# Side-chain substitutions in a minibinder against a bacterial nucleotidyltransferase domain

The target was a bacterial nucleotidyltransferase domain-containing protein.

Target sequence: MDQAAAINLARQYKSCVQRLIEDAELIMFGSFAKGSFTDDSDIDIAIIVAEMQGDYFDIVPKLWELRGEIDSRIEPVMIEKNFDPSGFLAEVERTGIRI

Starting binder sequence: SELEEKIERIEEFLEFFEDQRDRLMEKMKEAKEKGDEEEEEDLRERFRLVEVQIARVKDKIDDVKEELEAEREEEEERRRRRR

Here is the predicted structure of the unmutated complex.
């Protein structure tokens, strides 16, 4: 699978995610974004929200369930702009491809 | 009860994060063996995020267990006061 195919799957995933979180922003990061992917690479997708609407512990499992409708290589990571103690959002924005 | 069902759901999701953590550790080991320092660093940043997520889930499990204990104590009090 090449980068163009991964981007297409990420767009399909975005459509599913936005039914759950209307204003979610998606960035594909990791090897597919950097061009260093292999046949074993996951499709790493950051789902970015300004602040969590609803219960984090209900929503995050649903993000993982939604990948089953698209492609099991999708690995979602939710990032809340108002709670990012690891600072991962900055890295994703620097290295990723906005979907 | 609702709280017991909630604990079970969150514990299942904790297992998901722990499996992801374990897989990242394996990938970091492989990257180190290949000498791929850029890949190892990328995986380490992802590992730090997963550790934050695991801690958050564990804290939530503890909070819900405390709520369940409080609920059981109130029900015990109500039963003792009814006659």
């Amino acid at each position: 699978m090449d980068q163009a195919a991964a981007i297409n799957l990420a767009r399909q995933y975005k459509s599913c995610v936005q039914r759950l979180i209307e204003d979610a922003e998606l960035i594909m990061f990791g090897s597919f974004a950097k061009g260093s992917f292999t046949d074993d690479s996951d499709i790493d997708i950051a789902i970015i929200v300004a602040e969590m609407q609803g219960d984090y512990f209900d929503i995050v499992p649903k993000l993982w369930e939604l990948r089953g409708e698209i492609d099991s290589r999708i690995e979602p990571v939710m990032i809340e702009k108002n709670f990012d103690p690891s600072g991962f959002l900055a890295e994703v924005e620097r290295t990723g491809i906005r979907i | 009860s609702e709280l017991e069902e909630k604990i079970e759901r969150i514990e299942e999701f904790l297992e998901f994060f722990e499996d992801q953590r374990d897989r990242l550790m394996e990938k970091m080991k492989e990257a180190k063996e290949k000498g791929d320092e850029e890949e190892e660093e990328d995986l380490r940043e992802r590992f730090r995020l997963v550790e934050v997520q695991i801690a958050r889930v564990k804290d939530k499990i503890d909070d819900v267990k405390e709520e369940l204990e409080a609920e059981r104590e109130e029900e015990e009090e109500r039963r003792r006061r009814r006659r």

All structures and effects on binding described here were computed, and none has been tested by experiment.

## Around target F57 and P85

In terms of predicted binding, the mutant combining F13G and R56Y was a step backward from the baseline (the best design so far, here the starting one). Binder F13, on helix 1, had packed against target V60 and P61, while binder R56, on helix 2, had lain against target Y56 and F83 and formed a salt bridge with E80. The mutant could not be placed reliably on the target. Glycine removes packing surface and tends to destabilize helices, and tyrosine has no positive charge, so either substitution could have contributed.

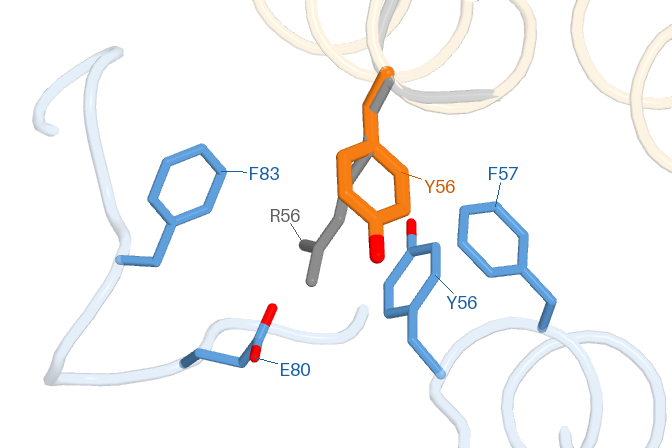
R56Y laid onto the earlier design's pose near target Y56, F57, E80 and F83, with the old side chain gray, the new one orange and target residues blue. Dashes in these pictures mark polar contacts in a single prediction; the text goes by what most predictions agree on, which may be fewer bonds.

Predicted affinity after I10R and R56L was reduced. Again no dependable binding arrangement emerged. The pair put a charge where binder I10 had touched the ring of target F57 and removed the charge facing target E80, but the two effects could not be separated.

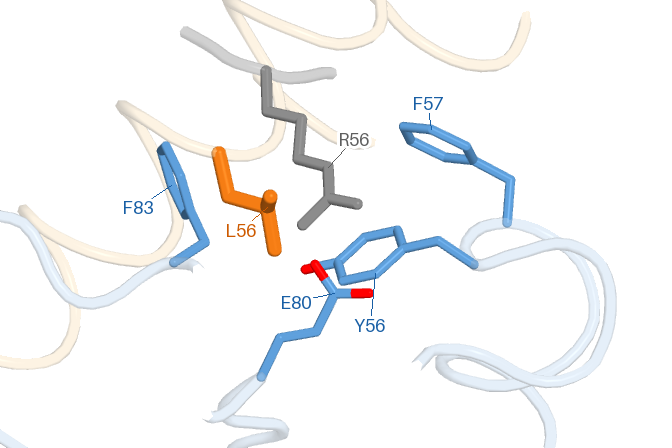
R56L beside target Y56, F57, E80 and F83.

According to the model, V52I with V57I probably left the binder holding the target less tightly. These helix 2 valines had rested on target P85 and F57, respectively. Each gained just one carbon, yet the position of the binder became uncertain. Crowding was possible, though there were no reliable contacts to confirm it.

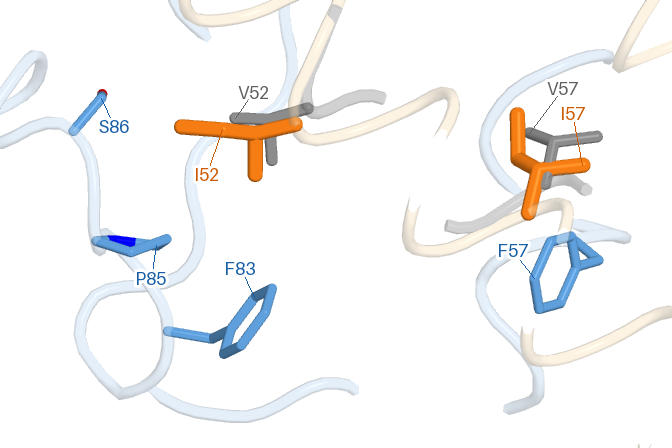
V52I and V57I near target F57, F83, P85 and S86.

## The acidic patch and the surface around target F88

The mutant carrying F16H and R46H showed better predicted binding and became the baseline. Binder H16 packed on target W64, as the phenylalanine had. Binder H46 kept the arginine's contacts with target F29 and F88 but gave up its salt bridges to D44 and E75. Elsewhere, binder F17 reached target W64, binder Q20 hydrogen-bonded to target E75, and binder E39 paired with target K34. A compact ring may have suited the aromatic surroundings of position 46, although neither histidine was tested alone.

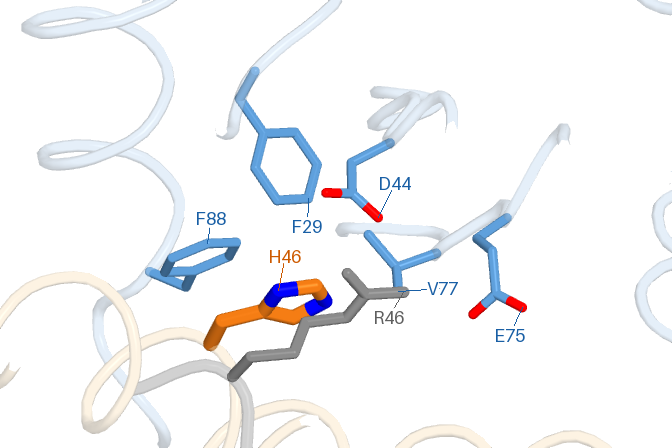
R46H among target F29, D44, E75, V77 and F88.

Introducing Q20K and L49F gave tighter predicted binding, and both were carried forward. Binder K20 exchanged the glutamine's contacts with target W64 and E75 for salt bridges to target D42 and D44. Binder F49 packed on target V77, I79 and F88, as leucine had, but no longer touched S86, and binder F17 lost contact with target W64. A positive charge beside acids and a broad ring on a hydrophobic surface were both plausible sources of the gain.

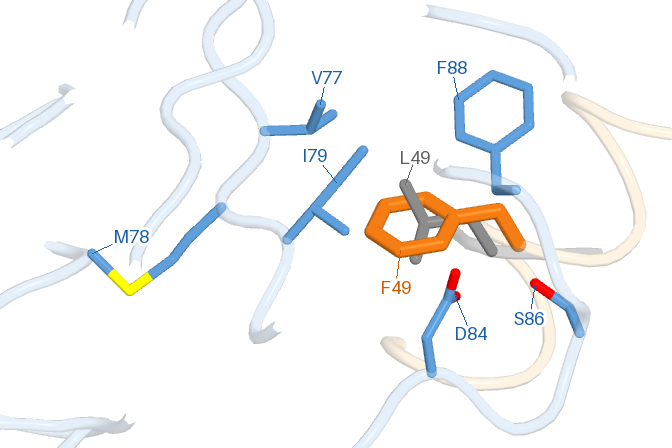
L49F beside target V77, M78, I79, D84, S86 and F88.

## Contacts along both helices

For computed binding, I10S with K60E was neither a gain nor a loss, so the baseline stayed. The small serine at binder position 10 only grazed target F57, whereas binder E60 still packed against it, and binder R9 gained a salt bridge to target D58. The contact at position 60 probably depended on the side chain's carbon stem more than on its charge.

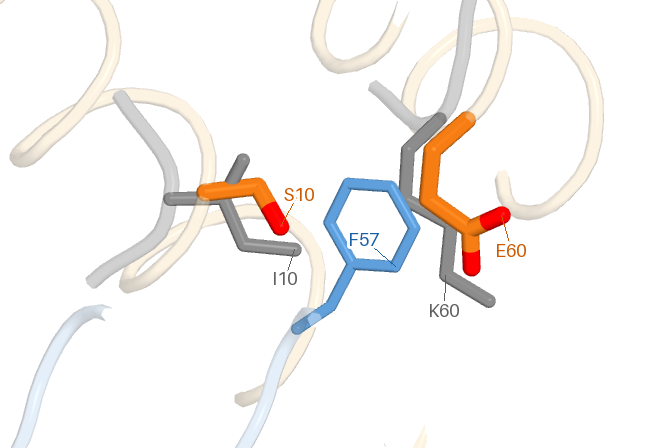
K60E and I10S around target F57.

Modeled affinity fell after F13W and H46V, and the mutant was set aside. Binder F13, which in this baseline touched target Y56 and V60, gave way to a tryptophan against V60 and W64. Binder V46 still reached target F29 and F88. New contacts appeared along helix 1, but binder K20 lost its salt bridge to target D42, binder D42 lost its bridge to target R94, and binder E45 left target F88. The larger ring or the smaller valine may have shifted how the helices sat.

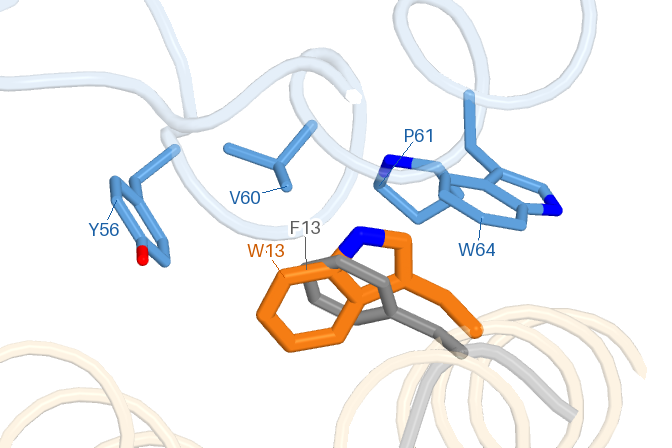
F13W near target Y56, V60, P61 and W64.

R9M with R56P probably loosened the binder's hold, as modeled, and was not kept. Binder M9 packed on target P61, where arginine had only brushed D58. Binder P56, however, abandoned target Y56, F83 and E80 and scarcely reached F57, while binder V52 lost target P85. Proline cannot donate a backbone hydrogen bond, so distortion of helix 2 was a likely explanation.

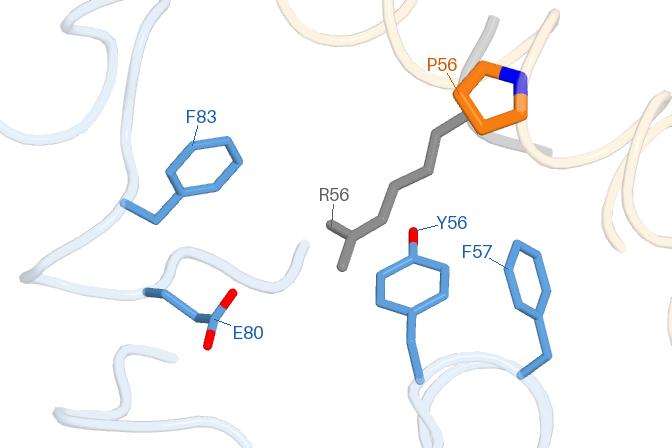
R56P near target Y56, F57, E80 and F83.

The F49Y and Q53L mutant showed essentially unchanged predicted binding and did not replace the baseline. Binder Y49 preserved the packing on target V77, I79 and F88 and added a hydrogen bond to the backbone of M78. Binder L53 lost the glutamine's hydrogen bond to target Y56 and made only glancing contact there and at V77. The gain and the loss may have canceled, or both may have mattered little.

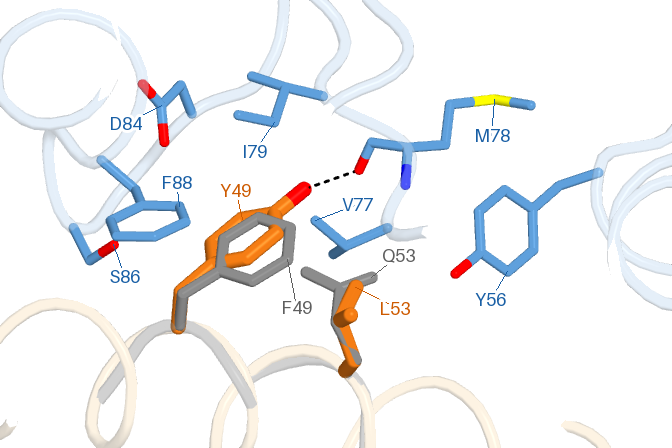
F49Y and Q53L beside target Y56, V77, M78, I79, D84, S86 and F88.

Introducing R23K alone left predicted binding steady, and the baseline kept its arginine. Lysine at this helix 1 position made the same salt bridges to target D42 and E75, and binder K20 also reached E75. Either positive side chain apparently suited this acidic patch.

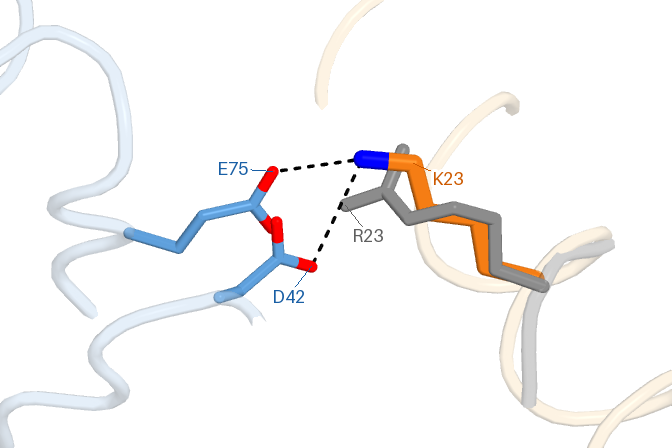
R23K facing target D42 and E75.

In predicted binding, E45H with R56I was neither ahead of the baseline nor behind it, and was not adopted. Binder H45 kept the packing on target F88 and E91 while removing a negative charge close to E91. Binder I56 retained only target F83, and nearby binder V52, Q53 and V57 lost contacts, while binder K6 and I10 gained packing around target Y56, F57 and P61. The salt bridge to target E80 was thus dispensable here, perhaps because other changes compensated.

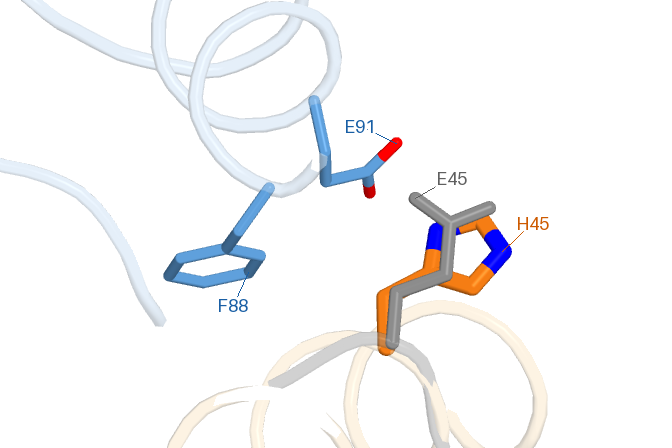
E45H beside target F88 and E91.

## Hydrophobic packing and the charged rim

Predicted affinity after F13L alone was improved, and this mutant became the baseline. Binder F13 had packed on target Y56 and V60, whereas leucine packed on V60 and P61. Since mutants containing glycine or tryptophan here had fared worse, a medium-sized aliphatic side chain seemed to fit this nonpolar stretch of target helix best, though only leucine was tested by itself.

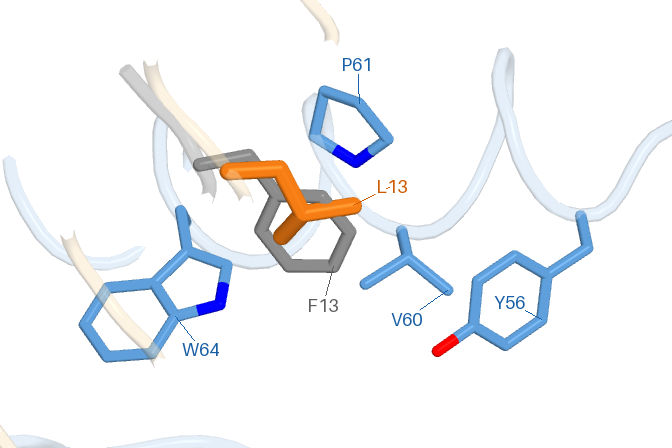
F13L among target Y56, V60, P61 and W64.

E18Q with D42S probably left the binder attached just as tightly in the model, and the baseline stood. Binder position 18 had no consistent target contact in either form. Binder D42 had formed salt bridges with target K34 and R94 while lying near the like charge of E91. Serine instead hydrogen-bonded to K34 and E91, and binder E38 picked up target R94. Lost attraction may have been balanced by relieved repulsion.

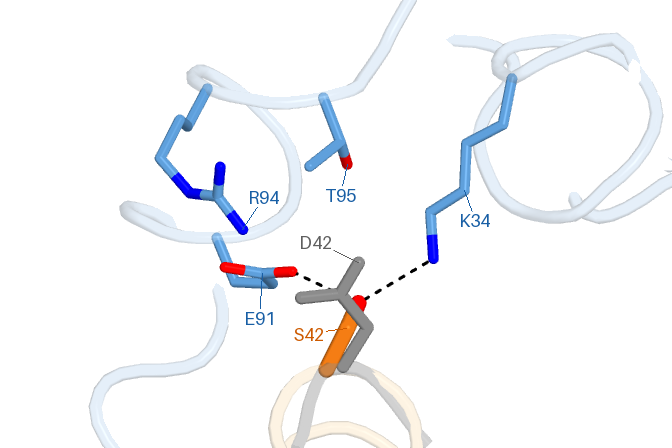
D42S near target K34, E91, R94 and T95.

The I10L and D42S mutant also showed unchanged predicted binding and was not kept. Binder S42 again hydrogen-bonded to target K34 and E91, and binder L10 packed on target F57 as isoleucine had. Binder V57 lost target F57, while binder K6 paired with target D58 and binder L13 reached target W64. This mixed-charge rim seemed to accept a neutral polar side chain as readily as an acid.

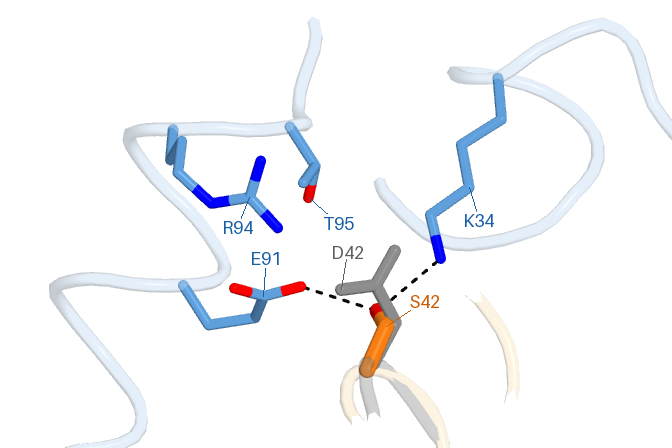
D42S facing target K34, E91, R94 and T95.

Introducing K20Y and V52W gave looser predicted binding, so the baseline remained. Binder K20 had bridged to target D42, D44 and E75, whereas tyrosine only hydrogen-bonded to D44 and packed on E75. Binder W52 touched target F83 as well as P85, but binder E45 lost its packing on target E91. Removing the charge from the acidic patch was a plausible cause, as was added bulk at position 52.

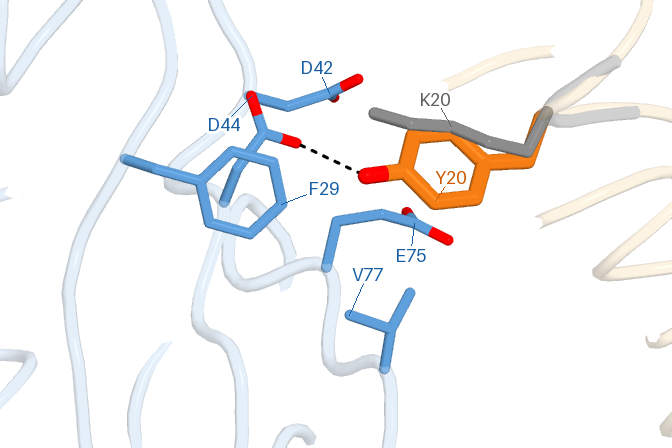
K20Y among target F29, D42, D44, E75 and V77.

In terms of computed binding, I10L alone was level with the baseline and was not carried forward. Binder L10 maintained the contact with target F57, while binder V57 again lost its own. The aromatic ring apparently accepted either isomer at position 10.

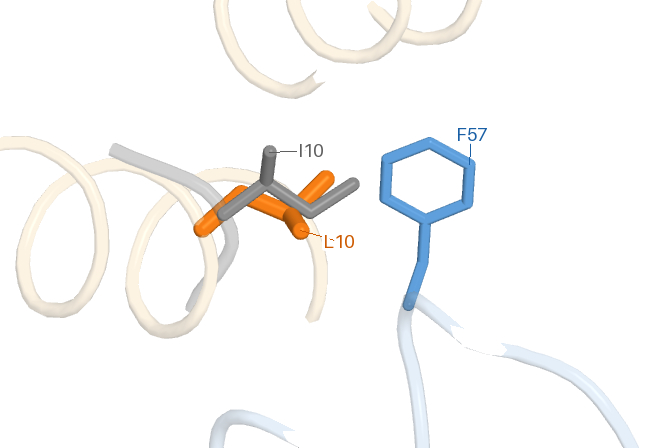
I10L against target F57.

Predicted affinity after L43H was about the same, and the baseline was retained. Neither side chain at this helix 2 position touched the target consistently. Binder E39 lost its salt bridge to target K34, with little apparent cost.

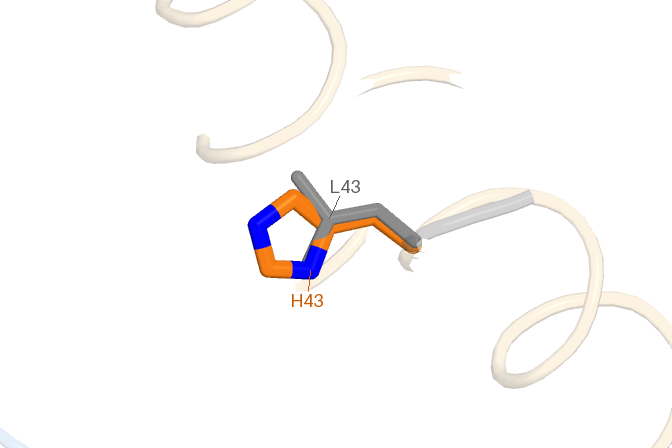
L43H, with no target residue close enough to be drawn.

## What the target favors

The best design carried F13L, F16H, Q20K, R46H and L49F. It was predicted to bind far better than the starting design, with a confidently modeled interface.

Final binder sequence: SELEEKIERIEELLEHFEDKRDRLMEKMKEAKEKGDEEEEEDLREHFRFVEVQIARVKDKIDDVKEELEAEREEEEERRRRRR

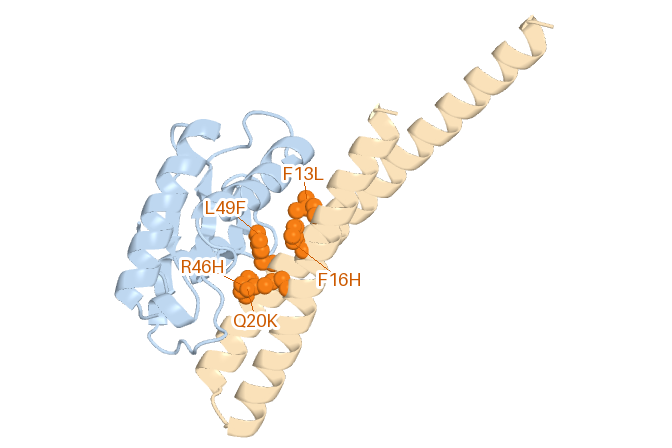
The whole final complex, with the target pale blue, the binder pale orange and side chains that differ from the start shown as orange spheres.

On binder helix 1, the predictions favored leucine at position 13 against target V60 and P61, the only gain traced to a single substitution. They also favored histidine at 16 against target W64 and positive side chains at 20 and 23, which, together with binder K27, faced the acidic patch of target D42, D44 and E75.

On helix 2, the predictions favored rings: histidine at 46 against target F29 and F88, and phenylalanine at 49 against target V77, I79 and F88, where tyrosine was also tolerated. Valine at 52 suited target P85, and R56 linked target Y56, F83 and E80, although isoleucine could replace it in one combination. Binder positions 10, 57 and 60 covered target F57, with some freedom at 10 and 60. Substitutions at binder positions 18, 42 and 43 made little predicted difference.

The predictions argued against glycine or tryptophan at binder position 13, tyrosine at 20, valine at 46, larger side chains at 52 and proline within helix 2. Arginine at 10, tyrosine or leucine at 56 and isoleucine at 57 also appeared only in poorer mutants. Each of these came with a second substitution, so the cautions apply most firmly to the combinations modeled.